# Fitting a nanobody to the flagellar chaperone FliS

The flagellar secretion chaperone FliS from Psychromonas presents a largely helical surface on which nonpolar side chains lie beside charged ones. A binder must cover the former without stripping water from the latter and leaving them unpaired. All structures and binding effects described here came from computation, not from measurement.

Target sequence: MRRSLQQYKNSSMNNIEQADPHTLVSLIMQHIQGNLAGAKGAIERKEIENRNTMLTRVIGLIGELQNSLDMEKGGEISTNLYDLYAYMIRRVNQATRHNDAEPLTEVLKLITEIKSGWDGIPLDIRQQYNR

Starting nanobody: QVQLQESGGGLVQAGGSLRLSCAASGTILRSNVVGWYRQAPGKEREFVAAIFPAGSIIYADSVKGRFTISRDNAKNTVYLQMNSLKPEDTAVYYCAVNRLKFGFSGEYYYWGQGTQVTVSS

Here is the predicted structure of the unmutated complex.
């Protein structure tokens, strides 16, 4: 009983800083957010080369999220996320072609909502994935 | 059974360079996320850099521009080139391998043994 409670407290305090898969996905999403915000600024300042560098990073990172999907075990959820990531990539490309920040604002909102859901998964569920 | 072997650590003066290596058996490094982490005495282990299966790379802000992660798939080895080293970079550096899969299936990760990097002022 006491060991179980102490293990629960330790798990809730310590495992988020590790290399677990949940933390890595959250880091990808954080980097997508930062590069989208930076690219919107680059569009505003007409910094075409900086825009391209940041948006190329965004496309690559969204691709890593797509590549991480378990299409065999995830069923409809994985299919829906795959399509959503593909849509986000298309909108990022549209921003590049038209030097338009509005598609990036949309993608930033979408990735933020996905990240909010991802970060809300309880720690004890996250440790099941680590096994 | 995954075995990770880190090497390349040592003592270097500030401003110097080191290259860390992480080698594994099999093809584990090209199919998974490979990350470098570090832990200084009395501190929590922190993220340094990662390279992803499709080749995307992320760095911690504290090392961006100074460190470069790369992968040689033929040698099944991931490298961390550390330039412009600072005393604050002193830590044990760990290689970690992580199978990144979204879903409810079990994911796994493995740590290496660690290699000491000491940067003298």
């Amino acid at each position: 009983m006491r060991r179980s409670l102490q293990q629960y407290k330790n798990s809730s305090m310590n495992n988020i800083e590790q290399a677990d898969p949940h933390t890595l996905v959250s880091l990808i999403m954080q980097h997508i957010q930062g590069n989208l915000a930076g690219a919107k600024g680059a569009i505003e300042r007409k910094e075409i080369e900086n825009r391209n560098t940041m948006l190329t990073r965004v496309i690559g990172l969204i691709g890593e999220l797509q590549n991480s999907l378990d299409m065999e075990k995830g069923g409809e959820i994985s299919t829906n996320l795959y399509d959503l990531y593909a849509y986000m990539i298309r909108r990022v490309n549209q921003a590049t072609r038209h030097n338009d920040a509005e598609p990036l604002t949309e993608v930033l909102k979408l990735i933020t909502e996905i990240k909010s859901g991802w970060d809300g998964i309880p720690l004890d569920i996250r440790q099941q994935y680590n096994r | 059974q995954v075995q990770l072997q880190e090497s390349g650590g040592g003592l270097v003066q500030a401003g110097g360079s080191l290259r860390l290596s992480c080698a594994a058996s099999g093809t584990i490094l090209r199919s998974n996320v490979v990350g470098w982490y570090r832990q200084a005495p009395g501190k929590e282990r922190e993220f340094v850099a990662a390279i992803f299966p499709a080749g995307s790379i992320i760095y911690a802000d504290s090392v961006k521009g100074r460190f470069t992660i790369s992968r040689d798939n033929a040698k099944n080895t991931v490298y961390l080139q550390m330039n412009s080293l600072k005393p604050e970079d002193t830590a044990v550096y760990y290689c970690a391998v992580n199978r990144l899969k979204f879903g409810f299936s079990g994911e796994y990760y493995y740590w290496g043994q660690g290699t000491q990097v000491t940067v003298s002022s």

Residues are numbered sequentially along each chain, without an antibody numbering scheme. Each trial altered the best design so far, called the parent. Substituted residues always belong to the nanobody.

## Trial 1: Position 56

Serine 56 to isoleucine replaced a CDR2 residue that hydrogen-bonded to target Glu64 and the backbone of target Gly60. The variant came out far behind in the prediction, with no reliable binding mode. Isoleucine lacks a hydroxyl and probably crowded this polar site.

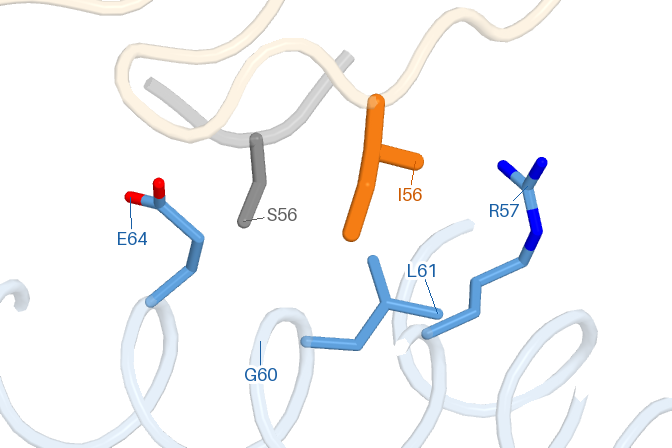
Serine 56 to isoleucine near target Gly60 and Glu64, with the old side chain gray, the new one orange and target residues blue. In every panel, a dashed line is a polar contact in that particular model; the text goes by what most predictions agree on, which may be fewer bonds.

## Trial 2: Position 102

Phenylalanine 102 to methionine altered a CDR3 residue lying against target Leu69, Leu81 and Trp118. This was predicted to boost binding and became the parent. Methionine touched target Val25, Met29, Leu65, Leu69, Tyr85 and Trp118, kept a backbone hydrogen bond to Ser68 and added one to Asp70. Its flexible chain probably fitted this hydrophobic pocket better than a rigid ring.

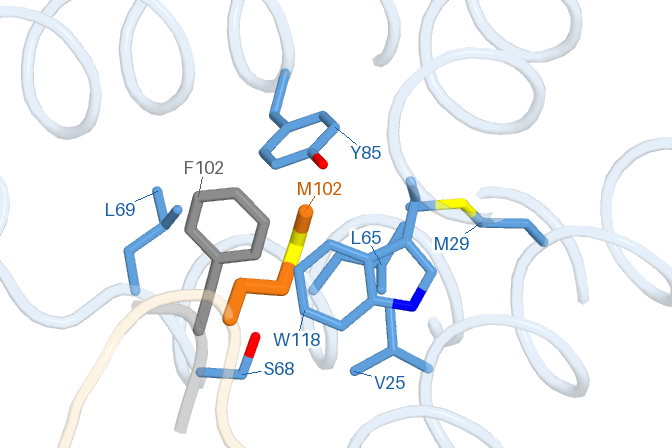
Phenylalanine 102 to methionine among target Val25, Met29, Leu69 and Trp118.

## Trial 3: Position 104

Phenylalanine 104 to glycine removed a CDR3 ring resting on target Tyr129. The substitution was expected to enhance affinity and was kept. Glycine only grazed the target, but nanobody Ser105 gained a hydrogen bond to target Lys73, suggesting that the loop could settle more freely.

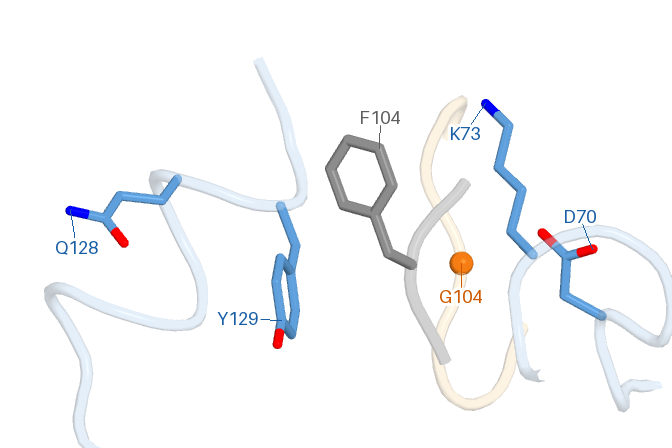
Phenylalanine 104 to glycine near target Asp70, Lys73 and Tyr129.

## Trial 4: Position 103

Glycine 103 to leucine added a side chain where CDR3 had only brushed target Asp70 and Trp118. The variant came out ahead in the prediction and became the parent. Leucine met target Ile77 and formed a backbone hydrogen bond with Gly74, which apparently outweighed losing the bond from nanobody Ser105 to target Lys73.

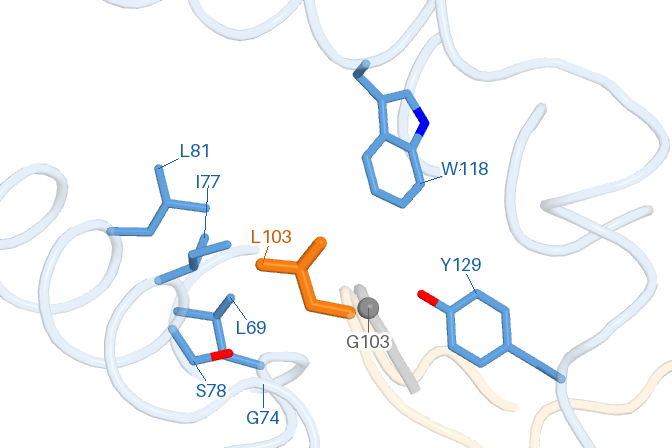
Glycine 103 to leucine beside target Gly74, Ile77 and Leu81.

## Trial 5: Position 107

Glutamate 107 to serine shortened a CDR3 residue touching target Pro21. It was a poorer predicted binder and was dropped. Serine kept that contact and gained a backbone hydrogen bond with target Arg131, while nanobody Ser105 regained target Lys73. These contacts did not explain the decline.

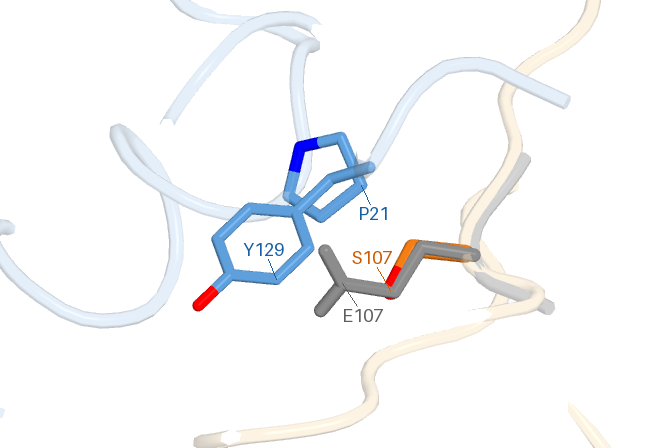
Glutamate 107 to serine near target Pro21 and Tyr129.

## Trial 6: Positions 52, 106 and 110

This trial combined phenylalanine 52 to glutamate, glycine 106 to asparagine and tyrosine 110 to histidine. In CDR2, Phe52 had covered target Ile28 and Glu64; in CDR3, Gly106 had skimmed target Arg131 and Tyr110 had hydrogen-bonded to it. The set was predicted to diminish binding greatly, and no dependable complex emerged. A carboxylate beside target Glu64 was a plausible cause, though untested alone.

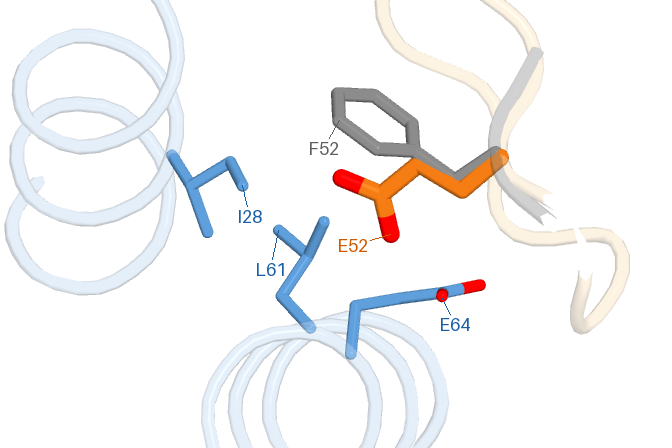
Phenylalanine 52 to glutamate, overlaid on the parent's pose, near target Ile28 and Glu64.

## Trial 7: Positions 31, 54 and 107

Serine 31 to glutamate accompanied alanine 54 to leucine and glutamate 107 to serine. Ser31 in CDR1 had no steady contact, the Ala54 backbone in CDR2 bonded to target Glu64, and Glu107 touched target Pro21. Predicted affinity was essentially unchanged, so the parent stayed. Leu54 added packing against target Glu64 and Asn67, perhaps offsetting the cost of serine at 107.

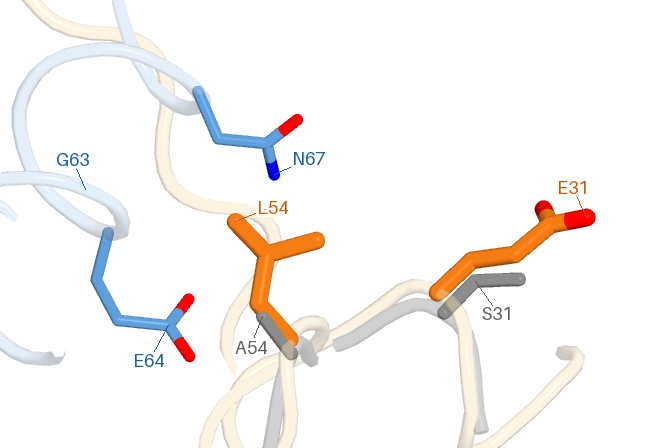
Alanine 54 to leucine and serine 31 to glutamate, with target Gly63, Glu64 and Asn67.

## Trial 8: Position 52

Phenylalanine 52 to leucine replaced the ring over target Ile28 and Glu64. The variant came out level in the prediction and was not adopted. Leucine kept both contacts, suggesting that nonpolar character mattered more than aromaticity.

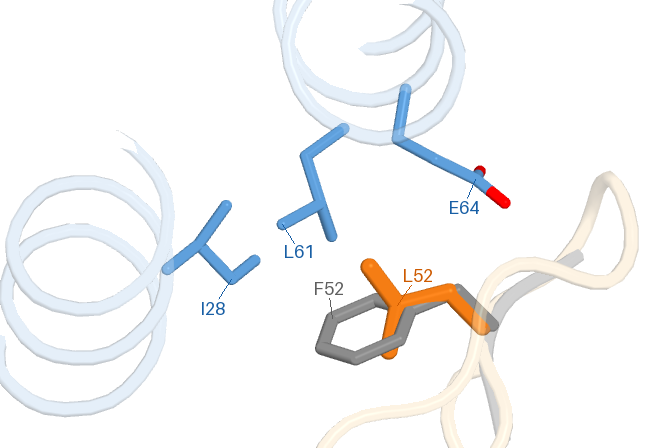
Phenylalanine 52 to leucine beside target Ile28, Leu61 and Glu64.

## Trial 9: Position 100

Leucine 100 to methionine changed a CDR3 residue contacting target Pro21, Leu24 and Val25. Predicted binding hardly moved, and the parent stood. Methionine exchanged target Pro21 for Ile28, apparently an even trade within one hydrophobic patch.

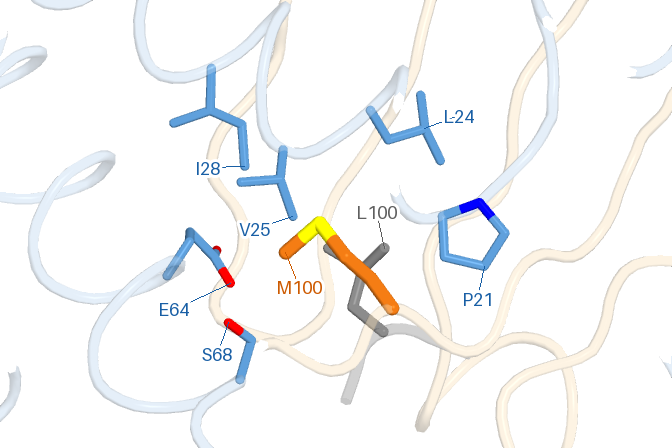
Leucine 100 to methionine near target Pro21, Leu24, Val25 and Ile28.

## Trial 10: Position 101

Lysine 101 to proline replaced a CDR3 residue lying against target Asp70. This was expected to reduce affinity sharply. The nanobody shifted, proline met target Pro21 and Val25, and nanobody Asn98 lost its hold on target Ala19 and Leu24. Proline probably constrained the loop, besides removing a positive charge near the aspartate.

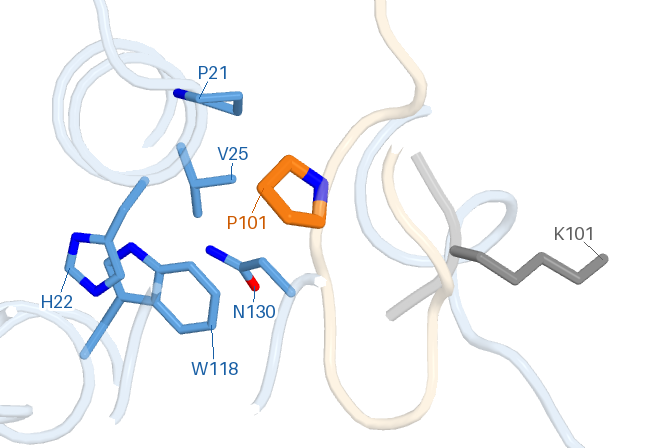
Lysine 101 to proline, with the parent overlaid on the new pose, near target Pro21 and Val25.

## Trial 11: Position 33

Valine 33 to methionine lengthened a CDR1 side chain touching target Leu24. The variant was a much poorer predicted binder. Methionine still reached that leucine, but nanobody Gly55 and Ser56 lost their hydrogen bonds to target Glu64. The extra length may have pushed CDR2 out of place.

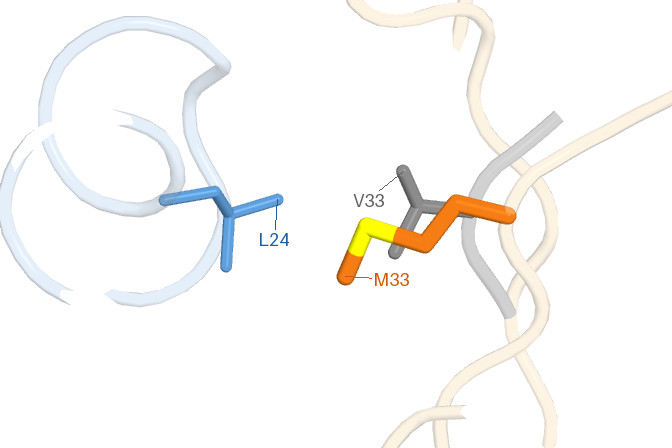
Valine 33 to methionine beside target Leu24.

## Trial 12: Positions 33, 53 and 54

Valine 33 to alanine was combined with proline 53 to lysine and alanine 54 to leucine. Val33 had touched target Leu24, while Pro53 had grazed target Glu64 and Ala54 had bonded to it. The variant was a better predicted binder and became the parent. Ala33 largely withdrew from target Leu24, and Leu54 lay against target Glu64 and Asn67. Lys53, which has the amide hydrogen that proline lacks, added a backbone bond to the glutamate. These gains seemingly outweighed nanobody Lys64 approaching the like-charged target Arg57, but no single substitution could be credited.

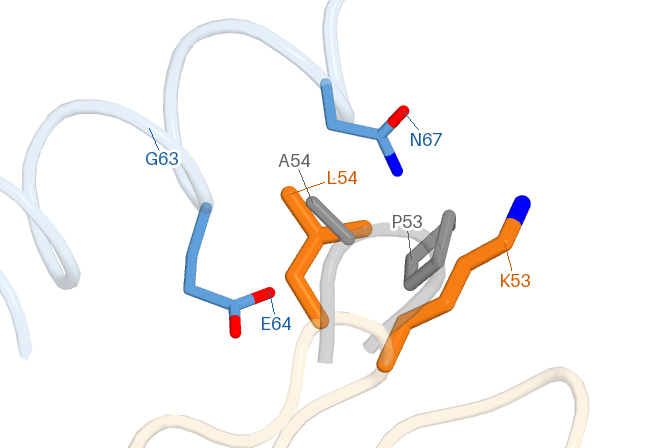
Alanine 54 to leucine and proline 53 to lysine near target Glu64 and Asn67.

## Trial 13: Position 52

Phenylalanine 52 to tyrosine added a hydroxyl to a ring now touching target Leu24, Ile28 and Glu64. It was predicted to diminish binding severely, leaving the placement uncertain. Since leucine had been tolerated, the site probably could not accommodate the added length or polarity.

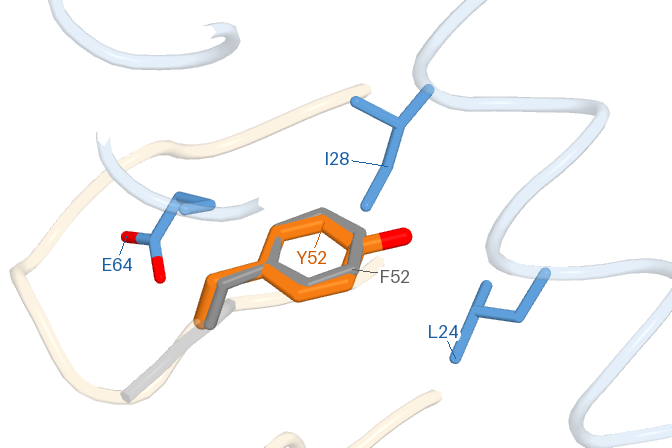
Phenylalanine 52 to tyrosine, overlaid on the parent's pose, near target Leu24, Ile28 and Glu64.

## Trial 14: Position 56

Serine 56 to glutamate replaced the hydroxyl bonded to target Gly60 and Glu64. The variant came out behind in the prediction. The pose shifted, and glutamate lay against target Gly60, Leu61 and Glu64, keeping only the backbone hydrogen bond. Like isoleucine, it was larger than serine and presumably could not replace the hydroxyl as a donor.

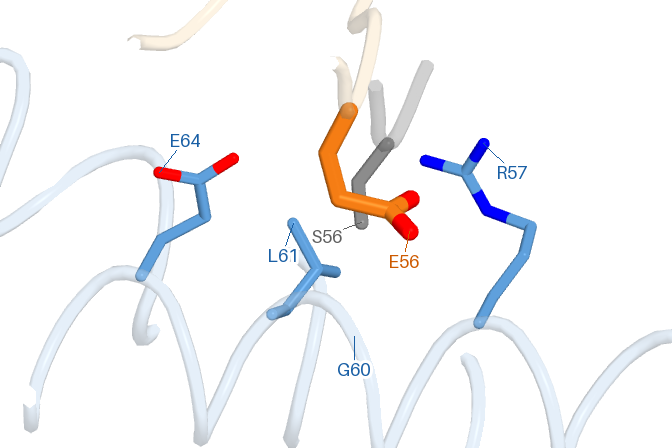
Serine 56 to glutamate near target Arg57, Gly60, Leu61 and Glu64.

## Trial 15: Positions 58, 103 and 105

Isoleucine 58 to alanine joined leucine 103 to arginine and serine 105 to alanine. Ile58 in CDR2 had contacted target Leu27, Ile28, His31 and Leu61; Leu103 had touched target Ile77, and the Ser105 backbone had bonded to target Asp70. Together they were expected to reduce affinity greatly, and no credible complex was found. Lost hydrophobic packing at 58, 103 or both may have been responsible.

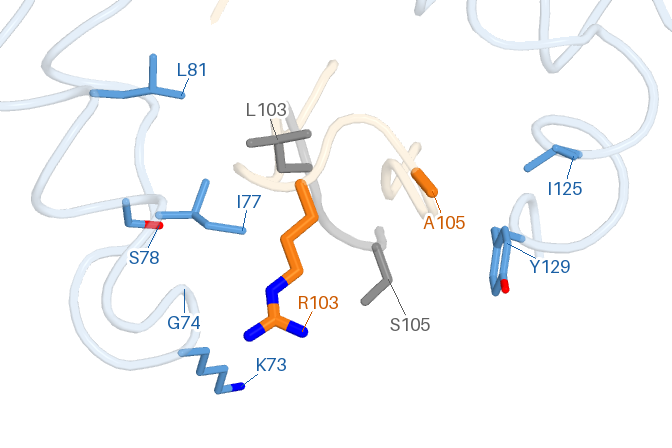
Leucine 103 to arginine and serine 105 to alanine near target Lys73, Gly74 and Ile77.

## Trial 16: Positions 52, 104 and 105

Phenylalanine 52 to asparagine came with glycine 104 to asparagine and serine 105 to lysine. Phe52 had covered target Leu24, Ile28 and Glu64, Gly104 had brushed target Asp70 and Lys73, and Ser105 had bonded to that aspartate. The variant fell far behind in the prediction, without a trustworthy pose. Polarity at 52 was again suspect, although either CDR3 substitution could have contributed.

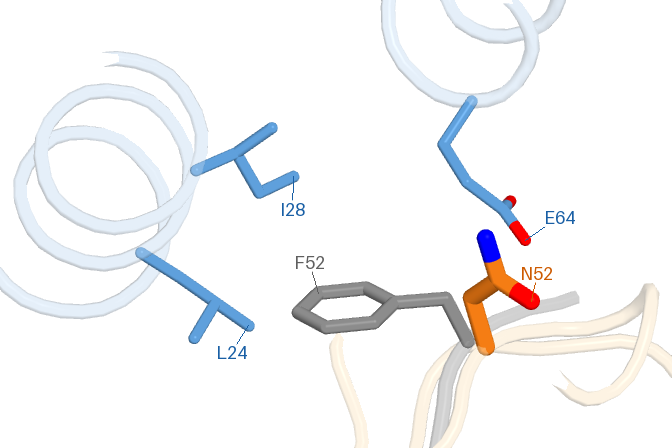
Phenylalanine 52 to asparagine, overlaid on the parent's pose, near target Leu24, Ile28 and Glu64.

## The resulting design

The best design came from trial 12 and carried Ala33, Lys53, Leu54, Met102, Leu103 and Gly104. It was a far better predicted binder than the starting nanobody, with a confidently modelled interface.

Final nanobody: QVQLQESGGGLVQAGGSLRLSCAASGTILRSNAVGWYRQAPGKEREFVAAIFKLGSIIYADSVKGRFTISRDNAKNTVYLQMNSLKPEDTAVYYCAVNRLKMLGSGEYYYWGQGTQVTVSS

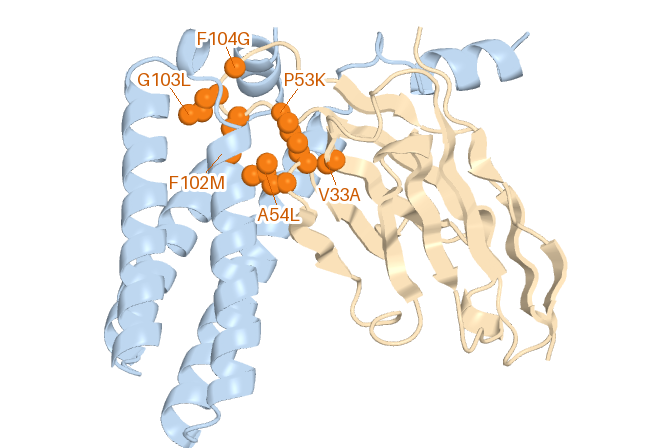
The final complex, with FliS pale blue, the nanobody pale orange and side chains differing from the start as orange spheres.

## What the predictions favored

In CDR2, the predictions favored backbone hydrogen bonds from positions 53 to 56 to target Glu64, a small hydroxyl at 56, and phenylalanine or leucine at 52 over target Ile28. Nonpolar Ile58 lay nearby, though it was never varied alone. In CDR3, they favored leucine or methionine at 100, flexible methionine at 102 in the pocket by target Trp118, leucine at 103 against target Ile77, and glycine at 104.

They argued against polar groups at 52, larger residues at 56, a long side chain at 33, proline at 101 and, less firmly, serine in place of Glu107.